A protein surface that mixes carboxylates with exposed nonpolar side chains poses a chemical problem: a binder must cover the greasy patches without stripping water from charges it cannot pair. The site considered here, on a DUF3630 family protein from Pseudomonas, is such a surface, formed by strands and their adjoining loops.

Target sequence: MADSDIHLSDSSDGELFKRIADELQQTLNGTWTTQACGLDQYYRDLAVDGQVITLHLEHYLGIMLLVEDADSQWVASERFQAVVRRLQKA

The binder is a nanobody (VHH), with the starting sequence: EVQLVESGGGVVQPGGSLRLSCAASGFTLSSYYMAWYRQAAGIERELIASIGRKGNTYYVDSVKGRFTISRDNSENTMYLQMNSLRAEDTGLYYCARIDLGYDFRVYWGQGTLVTVSS

Predicted structure:
């Protein structure tokens, strides 16, 4: 299992978050499952390829992609890493 | 019992360098997402650099190429090497431990002052 904390953006922009979420789901062909929100935070869990990854918006941090307990080969795959690189350029 | 103590701040001329330290106690620094923030007068704290559990780093555009975040696990200490300092780098610098996920929490240090005087 691998844990990765991937910083996608230092912007706490809700519209950017929505665009990243749509891109992530469409590119990885995933299904949104759980979401949660607080005063300055928003989370969405995406189920993809037997993994769960979390898109997180937070005021002081921006937009993070959290990968907990995922298969390390899946995390290292070109399919996943190419999406991450594209999102970090957005 | 989580404690973060910043040091290394001071007064420096533009173009100069400083190295900030963040000594951690009560937890193993390499097990957590760690970051440096800065706060200029009249502005909210802003993220400047972070280092993840796997050693992966992130920098905001304004410091890329000038600042380097690192850690020394044997000393349980995080560093920020700041080169080519500019007047706009003046501010109070905080280290932070960030507990990511649904139990999100930020543990802040007390800050160390950096003044870049021209």
């Amino acid at each position: 299992m691998a844990d990765s904390d991937i910083h996608l953006s230092d912007s706490s922009d809700g519209e950017l978050f929505k665009r990243i979420a749509d891109e992530l789901q469409q590119t990885l062909n995933g299904t949104w499952t759980t979401q949660a929100c607080g005063l300055d935070q928003y989370y969405r869990d995406l189920a993809v390829d037997g993994q769960v990854i979390t898109l997180h918006l937070e005021h002081y941090l921006g937009i993070m992609l959290l990968v907990e307990d995922a298969d390390s080969q899946w995390v290292a795959s070109e399919r996943f890493q190419a999406v991450v690189r594209r999102l970090q350029k957005a | 019992e989580v404690q973060l103590v910043e040091s290394g701040g001071g007064v420096v001329q533009p173009g100069g360098s400083l190295r900030l330290s963040c000594a951690a106690s009560g937890f193993t620094l390499s097990s957590y997402y760690m970051a440096w923030y800065r706060q200029a007068a009249g502005i909210e704290r802003e993220l400047i650099a972070s280092i993840g559990r796997k050693g992966n780093t992130y920098y905001v555009d304004s410091v890329k190429g000038r600042f380097t975040i690192s850690r020394d696990n044997s000393e349980n200490t995080m560093y920020l090497q700041m080169n080519s300092l500019r007047a706009e780098d003046t501010g109070l610098y905080y280290c932070a431990r960030i507990d990511l996920g649904y139990d999100f929490r930020v543990y802040w240090g007390q800050g160390t002052l950096v003044t870049v005087s021209s």

All structures and binding outcomes here are computational predictions, not measured results. Numbering is sequential along each chain and follows no antibody scheme, and every substitution is in the binder.

At the start, the binder's CDR1 and CDR2 meet the target's N-terminal stretch from Asp3 to Asp10. CDR3 covers target Leu61, Met64 and Leu66 and reaches Tyr43 and Asp45, while framework residues Tyr37 and Glu44 hold the target loop bearing His59 and Tyr60.

Step 1 makes p.Asn56Lys in CDR2, and the variant ranks lower than the starting design. Asn56 hydrogen-bonds to the backbone of target Asp5, whereas the lysine variant cannot be placed reliably. A short amide may suit this backbone contact better than a long cation, even beside acidic residues.

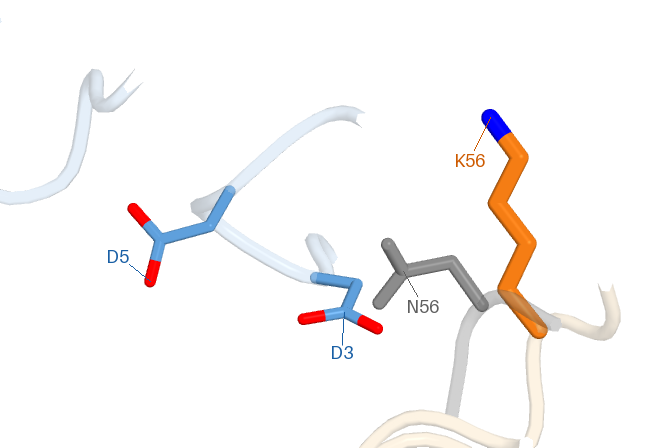
Close-up of p.Asn56Lys with target Asp3 and Asp5, showing the old side chain in gray, the new one in orange and target residues in blue. The close-ups each come from a single predicted structure, whose polar contacts are dashed; only those that persist from model to model count as bonds in the text.

Step 2, p.Tyr102Asp in CDR3, underperforms in silico. Tyr102 rests against target Ala36 and Tyr43 and hydrogen-bonds to Asp45. No dependable binding mode emerges for the aspartate, which would plausibly give up the ring packing and bring like charges together.

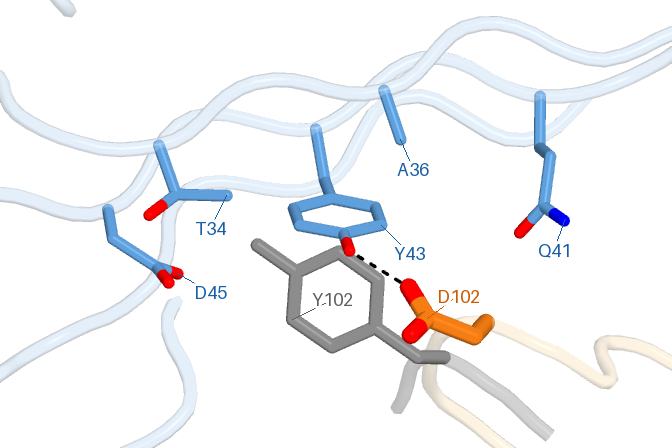
The p.Tyr102Asp substitution with target Ala36, Tyr43 and Asp45.

With p.Tyr33Val in CDR1, step 3, the modelled interaction gets weaker. Tyr33 lies against target Asp5 and Met64 and hydrogen-bonds to His7. The variant's placement is uncertain, but valine has no polar group and is probably too short to span these partners.

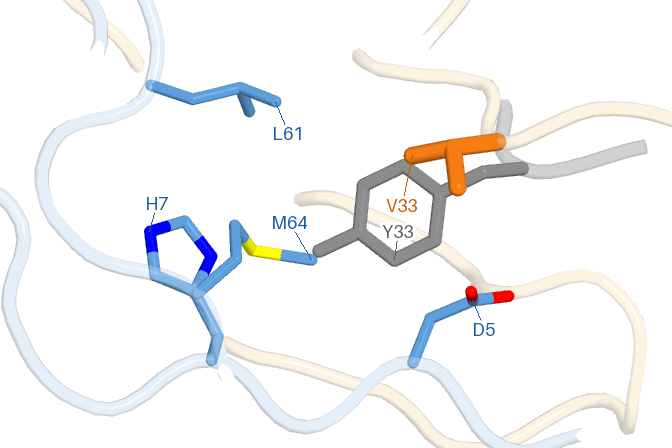
The p.Tyr33Val substitution with target Asp5, His7 and Met64.

Step 4 introduces p.Val106Leu in CDR3, which ranks higher and becomes the running best. Val106 has no consistent contact with the target, whereas Leu106 reaches target Tyr60. The extra carbon appears to extend nonpolar cover over a ring already touched by binder Tyr37. Elsewhere, binder Ser50 gains a hydrogen bond to target His7, and binder Tyr33 loses its packing against target Asp5.

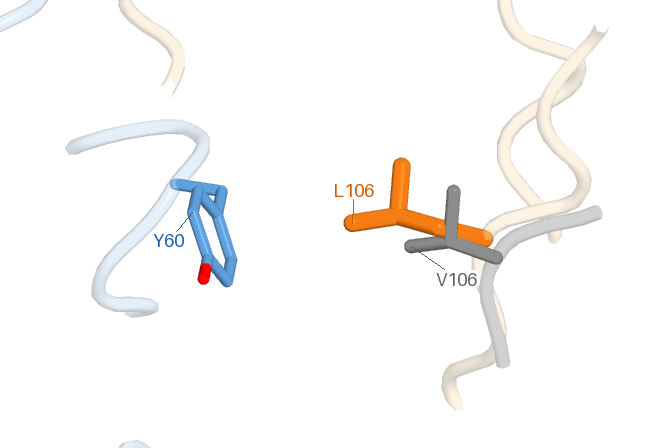
The p.Val106Leu substitution with target Tyr60.

In step 5, p.Tyr33Arg is favored by the calculation and joins Leu106 in the running best. The tyrosine's hydrogen bond to target His7 gives way to one between arginine and the backbone of target Asp5, and contact with target Met64 persists. Binder Lys54 stops packing against target Ser4. Arginine probably fits because its aliphatic stem can lie on methionine while its positive tip approaches an acidic segment.

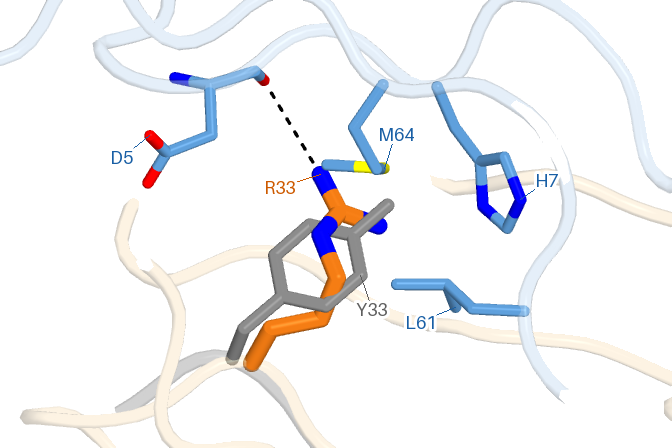
The p.Tyr33Arg substitution with target Asp5, His7 and Met64.

Step 6 applies p.Tyr102Asp to this new background, and the design ranks far lower. In the running best, Tyr102 touches target Tyr43 and hydrogen-bonds to Asp45, and with aspartate the complex is again poorly defined. The retained substitutions evidently do not make up for a carboxylate in place of this phenol.

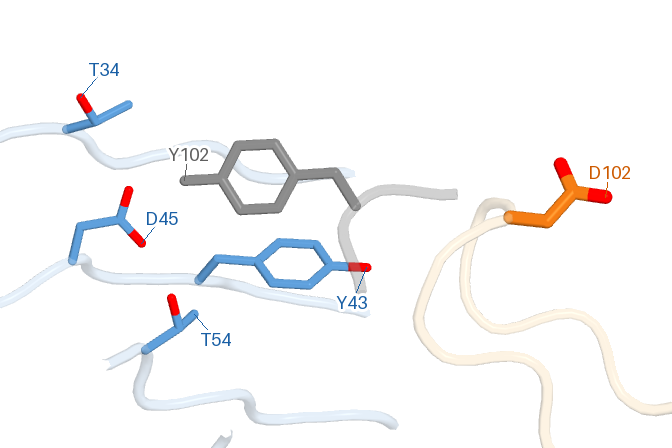
The p.Tyr102Asp variant laid onto the earlier design's pose, with target Tyr43 and Asp45.

Step 7, p.Ile98Glu in CDR3, is strongly disfavored by the calculation. Ile98 makes a nonpolar contact with target Leu61, and the variant has no trustworthy placement. A glutamate here would presumably shed water with no compensating partner.

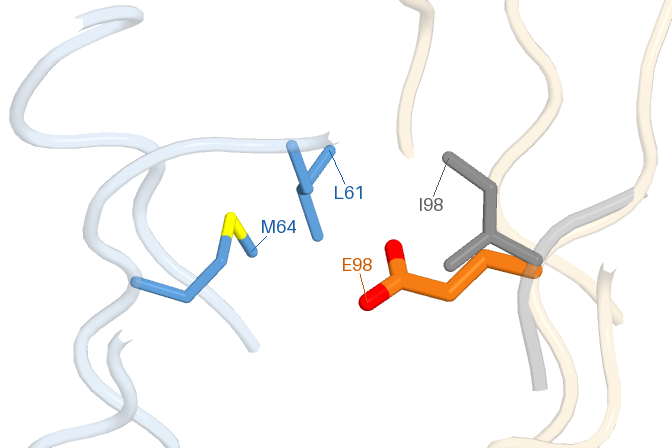
The p.Ile98Glu variant overlaid on the earlier pose, with target Leu61 and Met64.

After p.Tyr58Thr in CDR2, step 8, the modelled interaction gets much weaker. Tyr58 lies across target His7, Ser9 and Asp10 and hydrogen-bonds to both the backbone and side chain of Asp10. The model cannot settle the variant on the target. Threonine keeps a hydroxyl but likely lacks the reach and flat surface to cover this stretch.

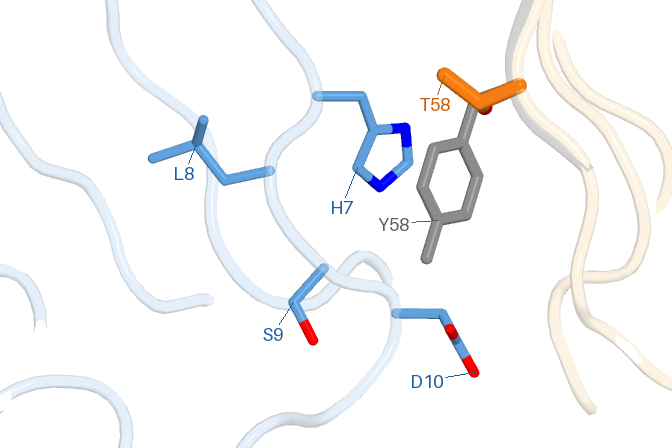
The p.Tyr58Thr variant overlaid on the earlier pose, with target His7, Ser9 and Asp10.

Step 9 combines p.Arg53Ile in CDR2 with p.Phe104Val in CDR3 and underperforms in silico by a wide margin. Arg53 hydrogen-bonds to target Ser4 and forms a salt bridge with Glu68, while Phe104 sits against target Gln41, His56 and Glu58. The variant's geometry is unresolved, and the lost charge, the lost ring or both could be responsible.

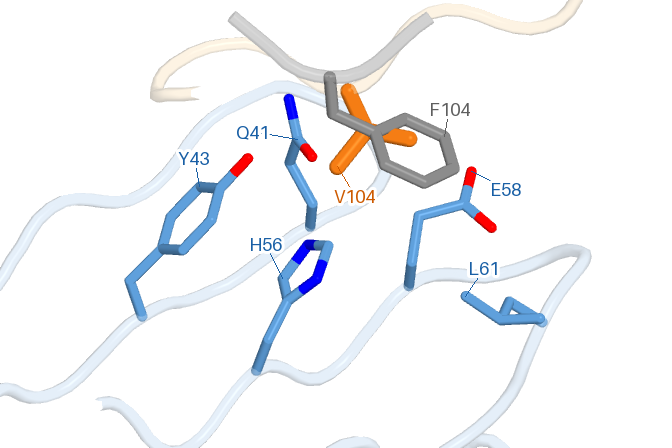
The p.Phe104Val substitution overlaid on the earlier pose, with target Gln41, His56 and Glu58.

In step 10, p.Gly101Arg in CDR3 ranks far below the running best. Gly101 hydrogen-bonds through its backbone to target Tyr43. Arg101 instead hydrogen-bonds to target Thr54, leans on Leu66 and Glu68, and forms salt bridges with Glu68 and Asp69. However, the backbone bond disappears, as does the bond from binder Tyr102 to target Asp45. The seating of this loop seems to matter more than added ion pairs.

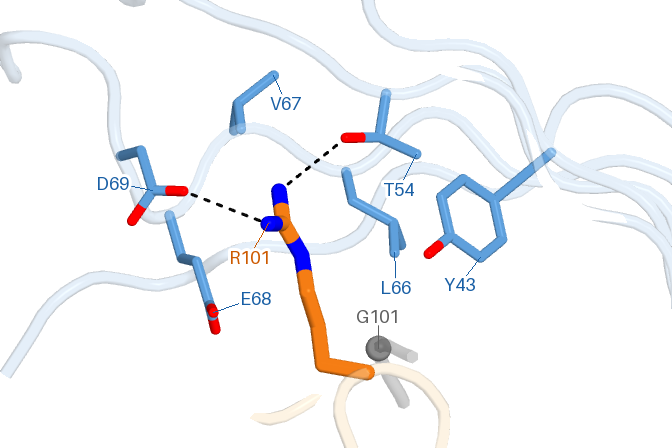
The p.Gly101Arg substitution with target Tyr43, Thr54, Leu66, Glu68 and Asp69.

Step 11 makes p.Lys54Arg in CDR2, and the calculation strongly disfavors it. Lys54 only grazes target Met1 through Ser4, whereas Arg54 lies against target Glu68 and hydrogen-bonds to its backbone. The side chain thus changes partners, but the contacts alone do not explain so large a penalty.

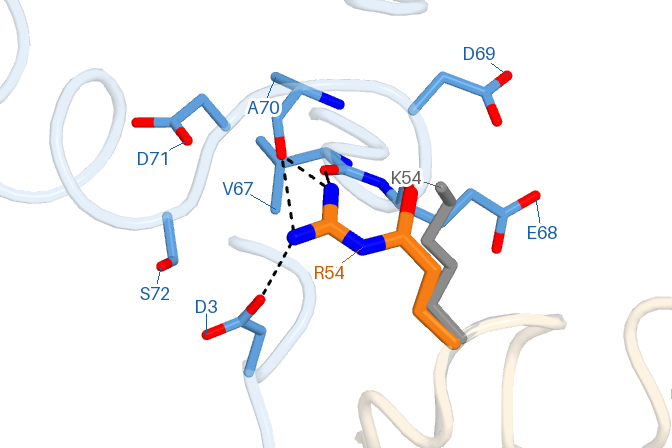
The p.Lys54Arg substitution, with the old binder laid onto the new pose, near target Asp3 and Glu68.

Step 12 pairs p.Lys54Met with p.Phe104His, and the modelled interaction gets far weaker. Lys54 has only a glancing contact with the target's N terminus, while Phe104 is seated on target Gln41, His56 and Glu58. The variant yields no reliable complex. A smaller, more polar ring may pack less well, although neither substitution is isolated.

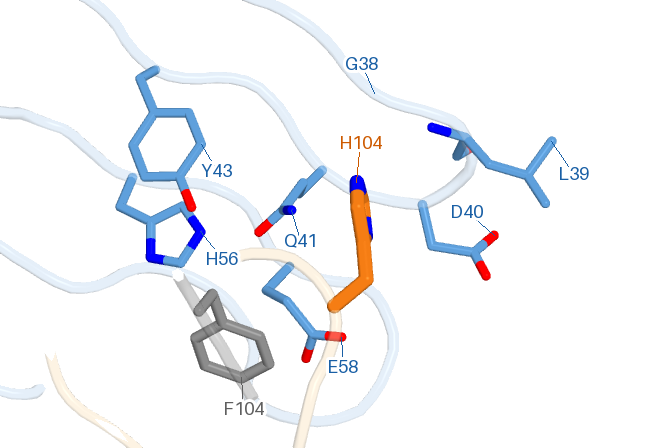
The p.Phe104His substitution overlaid on the earlier pose, with target Gln41, His56 and Glu58.

Step 13, p.Arg33His, ranks lower. Where Arg33 bonds to the backbone of target Asp5 and rests on Met64, His33 merely brushes both. Binder Tyr102 gains contact with target Ala36, without rescuing the design. Histidine is shorter and mostly neutral, so it probably supplies neither the reach nor the charge of arginine.

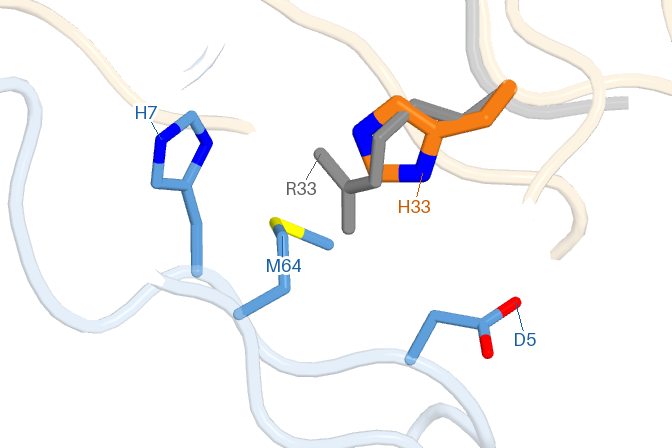
The p.Arg33His substitution with target Asp5, His7 and Met64.

In step 14, p.Lys54Trp and the CDR3 substitution p.Leu100Tyr together underperform in silico. Trp54 turns a marginal contact into packing against target Met1 and Asp3. Tyr100 keeps the leucine's contacts with target Asp5, Met64 and Leu66, adds Leu61 and hydrogen-bonds to Asp5. Against these gains, binder Tyr102 loses its bond to target Asp45, as in step 10. Added bulk may shift CDR3, but the cost cannot be assigned to either substitution.

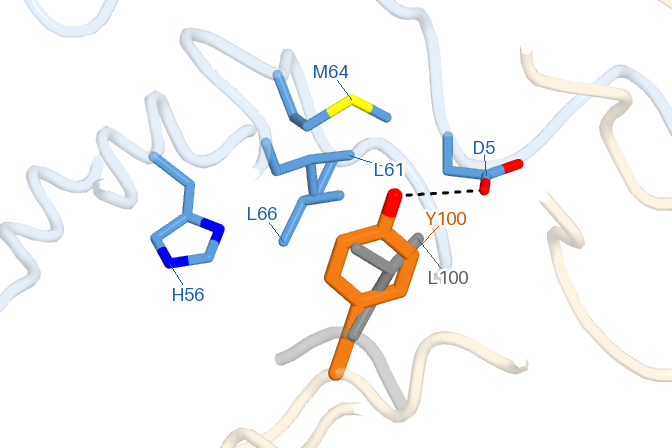
The p.Leu100Tyr substitution with target Asp5, Leu61, Met64 and Leu66.

Step 15 introduces p.Leu100Ile, which is disfavored by the calculation. Both isomers touch target Asp5, Met64 and Leu66, so the contacts do not account for the difference. Branching closer to the backbone may fit this patch less comfortably.

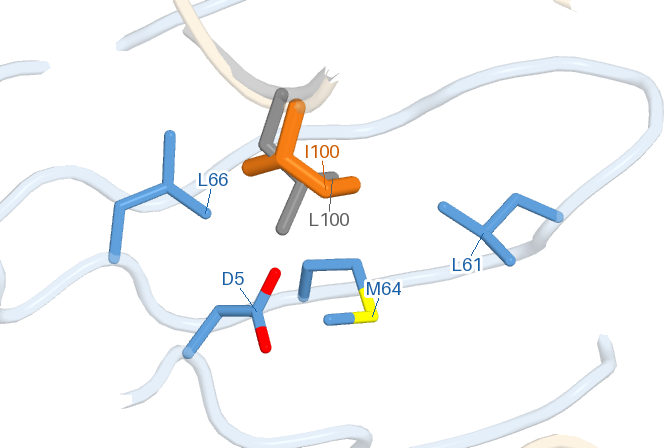
The p.Leu100Ile substitution with target Asp5, Met64 and Leu66.

With p.Tyr58Thr and p.Gly101Phe, step 16 ranks far lower. The substitutions remove the ring covering target His7, Ser9 and Asp10 and add bulk where the binder's backbone meets target Tyr43, leaving no credible docked arrangement. Because p.Tyr58Thr is very costly alone, the effect of Phe101 cannot be read from this result.

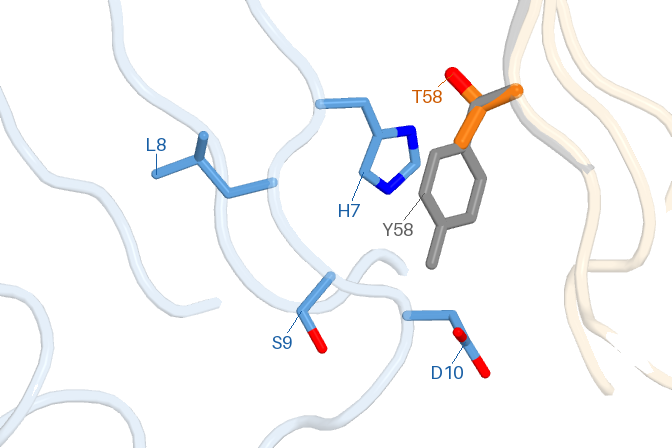
The p.Tyr58Thr substitution overlaid on the earlier pose, with target His7 through Asp10.

Step 17 makes p.Ile98Met, and the modelled interaction weakens sharply. Ile98 abuts target Leu61, but the methionine variant cannot be positioned with confidence. Taken with the glutamate result, this suggests that nonpolar character is not enough and that the compact, branched shape of isoleucine matters.

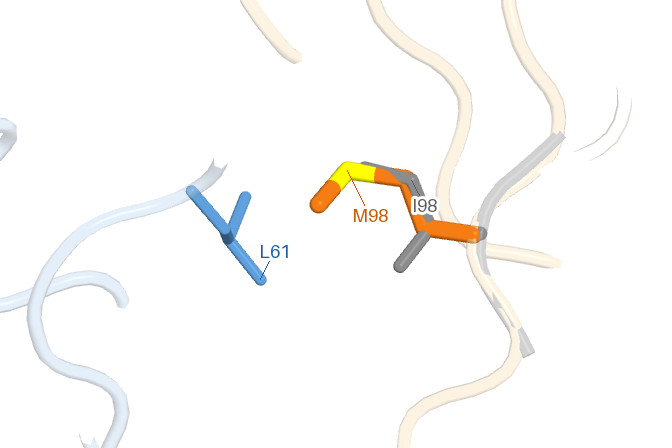
The p.Ile98Met variant overlaid on the earlier pose, with target Leu61.

Step 18 combines p.Lys54Gly with p.Tyr58Phe and outperforms the running best in silico, so both are carried forward. Phe58 keeps the packing on target His7, Ser9 and Asp10 while giving up the tyrosine's hydrogen bonds to Asp10. In place of the lysine's faint contacts, Gly54 hydrogen-bonds through its backbone to target Asp3, as now do binder Arg53 and Asn56. Binder Tyr102 also gains contact with target Ala36. Glycine may let CDR2 curl its backbone around Asp3, although the separate contributions of the two substitutions are unknown.

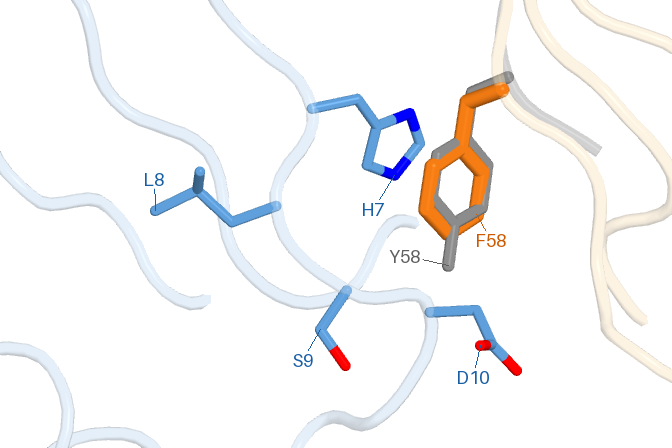
The p.Tyr58Phe substitution with target His7, Ser9 and Asp10.

Step 19, p.Arg33Leu with p.Tyr102Arg, ranks lower. In the running best, Arg33 now forms a salt bridge with target Asp5 and touches Met64, whereas Leu33 offers only packing, against target Asp5, Leu61 and Met64. Arg102 trades the tyrosine's contacts with target Ala36, Tyr43 and Asp45 for a bond from its backbone to Gln41. Binder Arg53 gains packing against target Asp3 and Asp5, and its backbone bond moves from the former to the latter. In the binder's framework, Tyr37 loses its packing on target Tyr60 and Glu44 its bond to target His59. The binder appears to shift as a whole, and either substitution could be the cause.

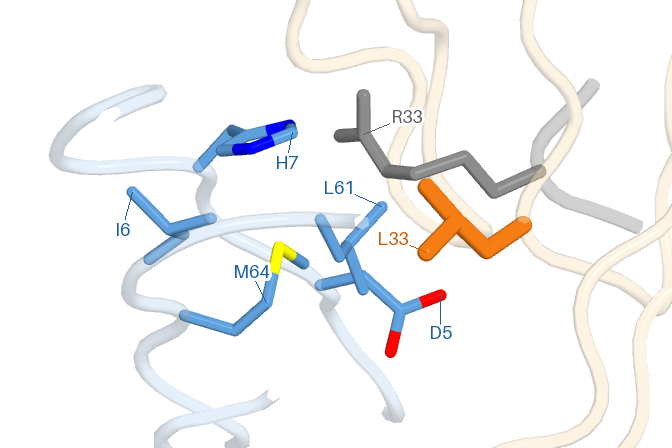
The p.Arg33Leu substitution with target Asp5, Leu61 and Met64.

The overall best design is that of step 18, carrying p.Tyr33Arg, p.Lys54Gly, p.Tyr58Phe and p.Val106Leu. It ranks far higher than the starting design, and its interface is predicted with moderate confidence.

Final sequence: EVQLVESGGGVVQPGGSLRLSCAASGFTLSSYRMAWYRQAAGIERELIASIGRGGNTFYVDSVKGRFTISRDNSENTMYLQMNSLRAEDTGLYYCARIDLGYDFRLYWGQGTLVTVSS

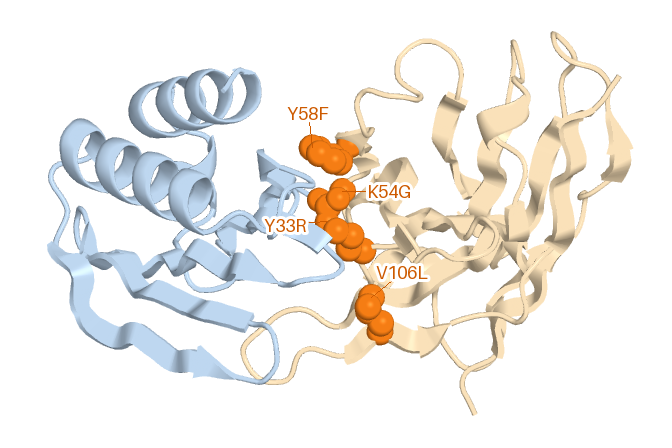
The whole final complex, with the target in pale blue, the binder in pale orange and side chains that differ from the start as orange spheres.

Along the target's acidic N-terminal stretch, the predictions favor well-placed positive charge and close backbone contact. Binder position 33 does best with arginine, which pairs with target Asp5 while covering Met64. Binder Arg53 forms salt bridges with target Asp5 and Glu68, and its backbone joins those of Gly54 and Asn56 in bonding to target Asp3. At binder position 58, the favored side chain is an aromatic ring over target His7, Ser9 and Asp10, and its hydroxyl is dispensable, at least alongside Gly54.

Across the rest of the site, the predictions favor closely fitted nonpolar and aromatic side chains in CDR3: Ile98 on target Leu61, Leu100 on target Met64 and Leu66, and Leu106 with framework Tyr37 on target Tyr60. They also favor keeping binder Gly101 and Tyr102 bonded to target Tyr43 and Asp45, and probably Phe104, which is changed only in paired substitutions. They disfavor carboxylates at binder positions 98 and 102, a small residue at 58, lysine at 56, arginine at 54 or 101, and even conservative changes of shape at 98 and 100. In these calculations, extra contacts or extra positive charge are no guarantee of a better design, particularly when existing hydrogen bonds in CDR3 are lost in exchange.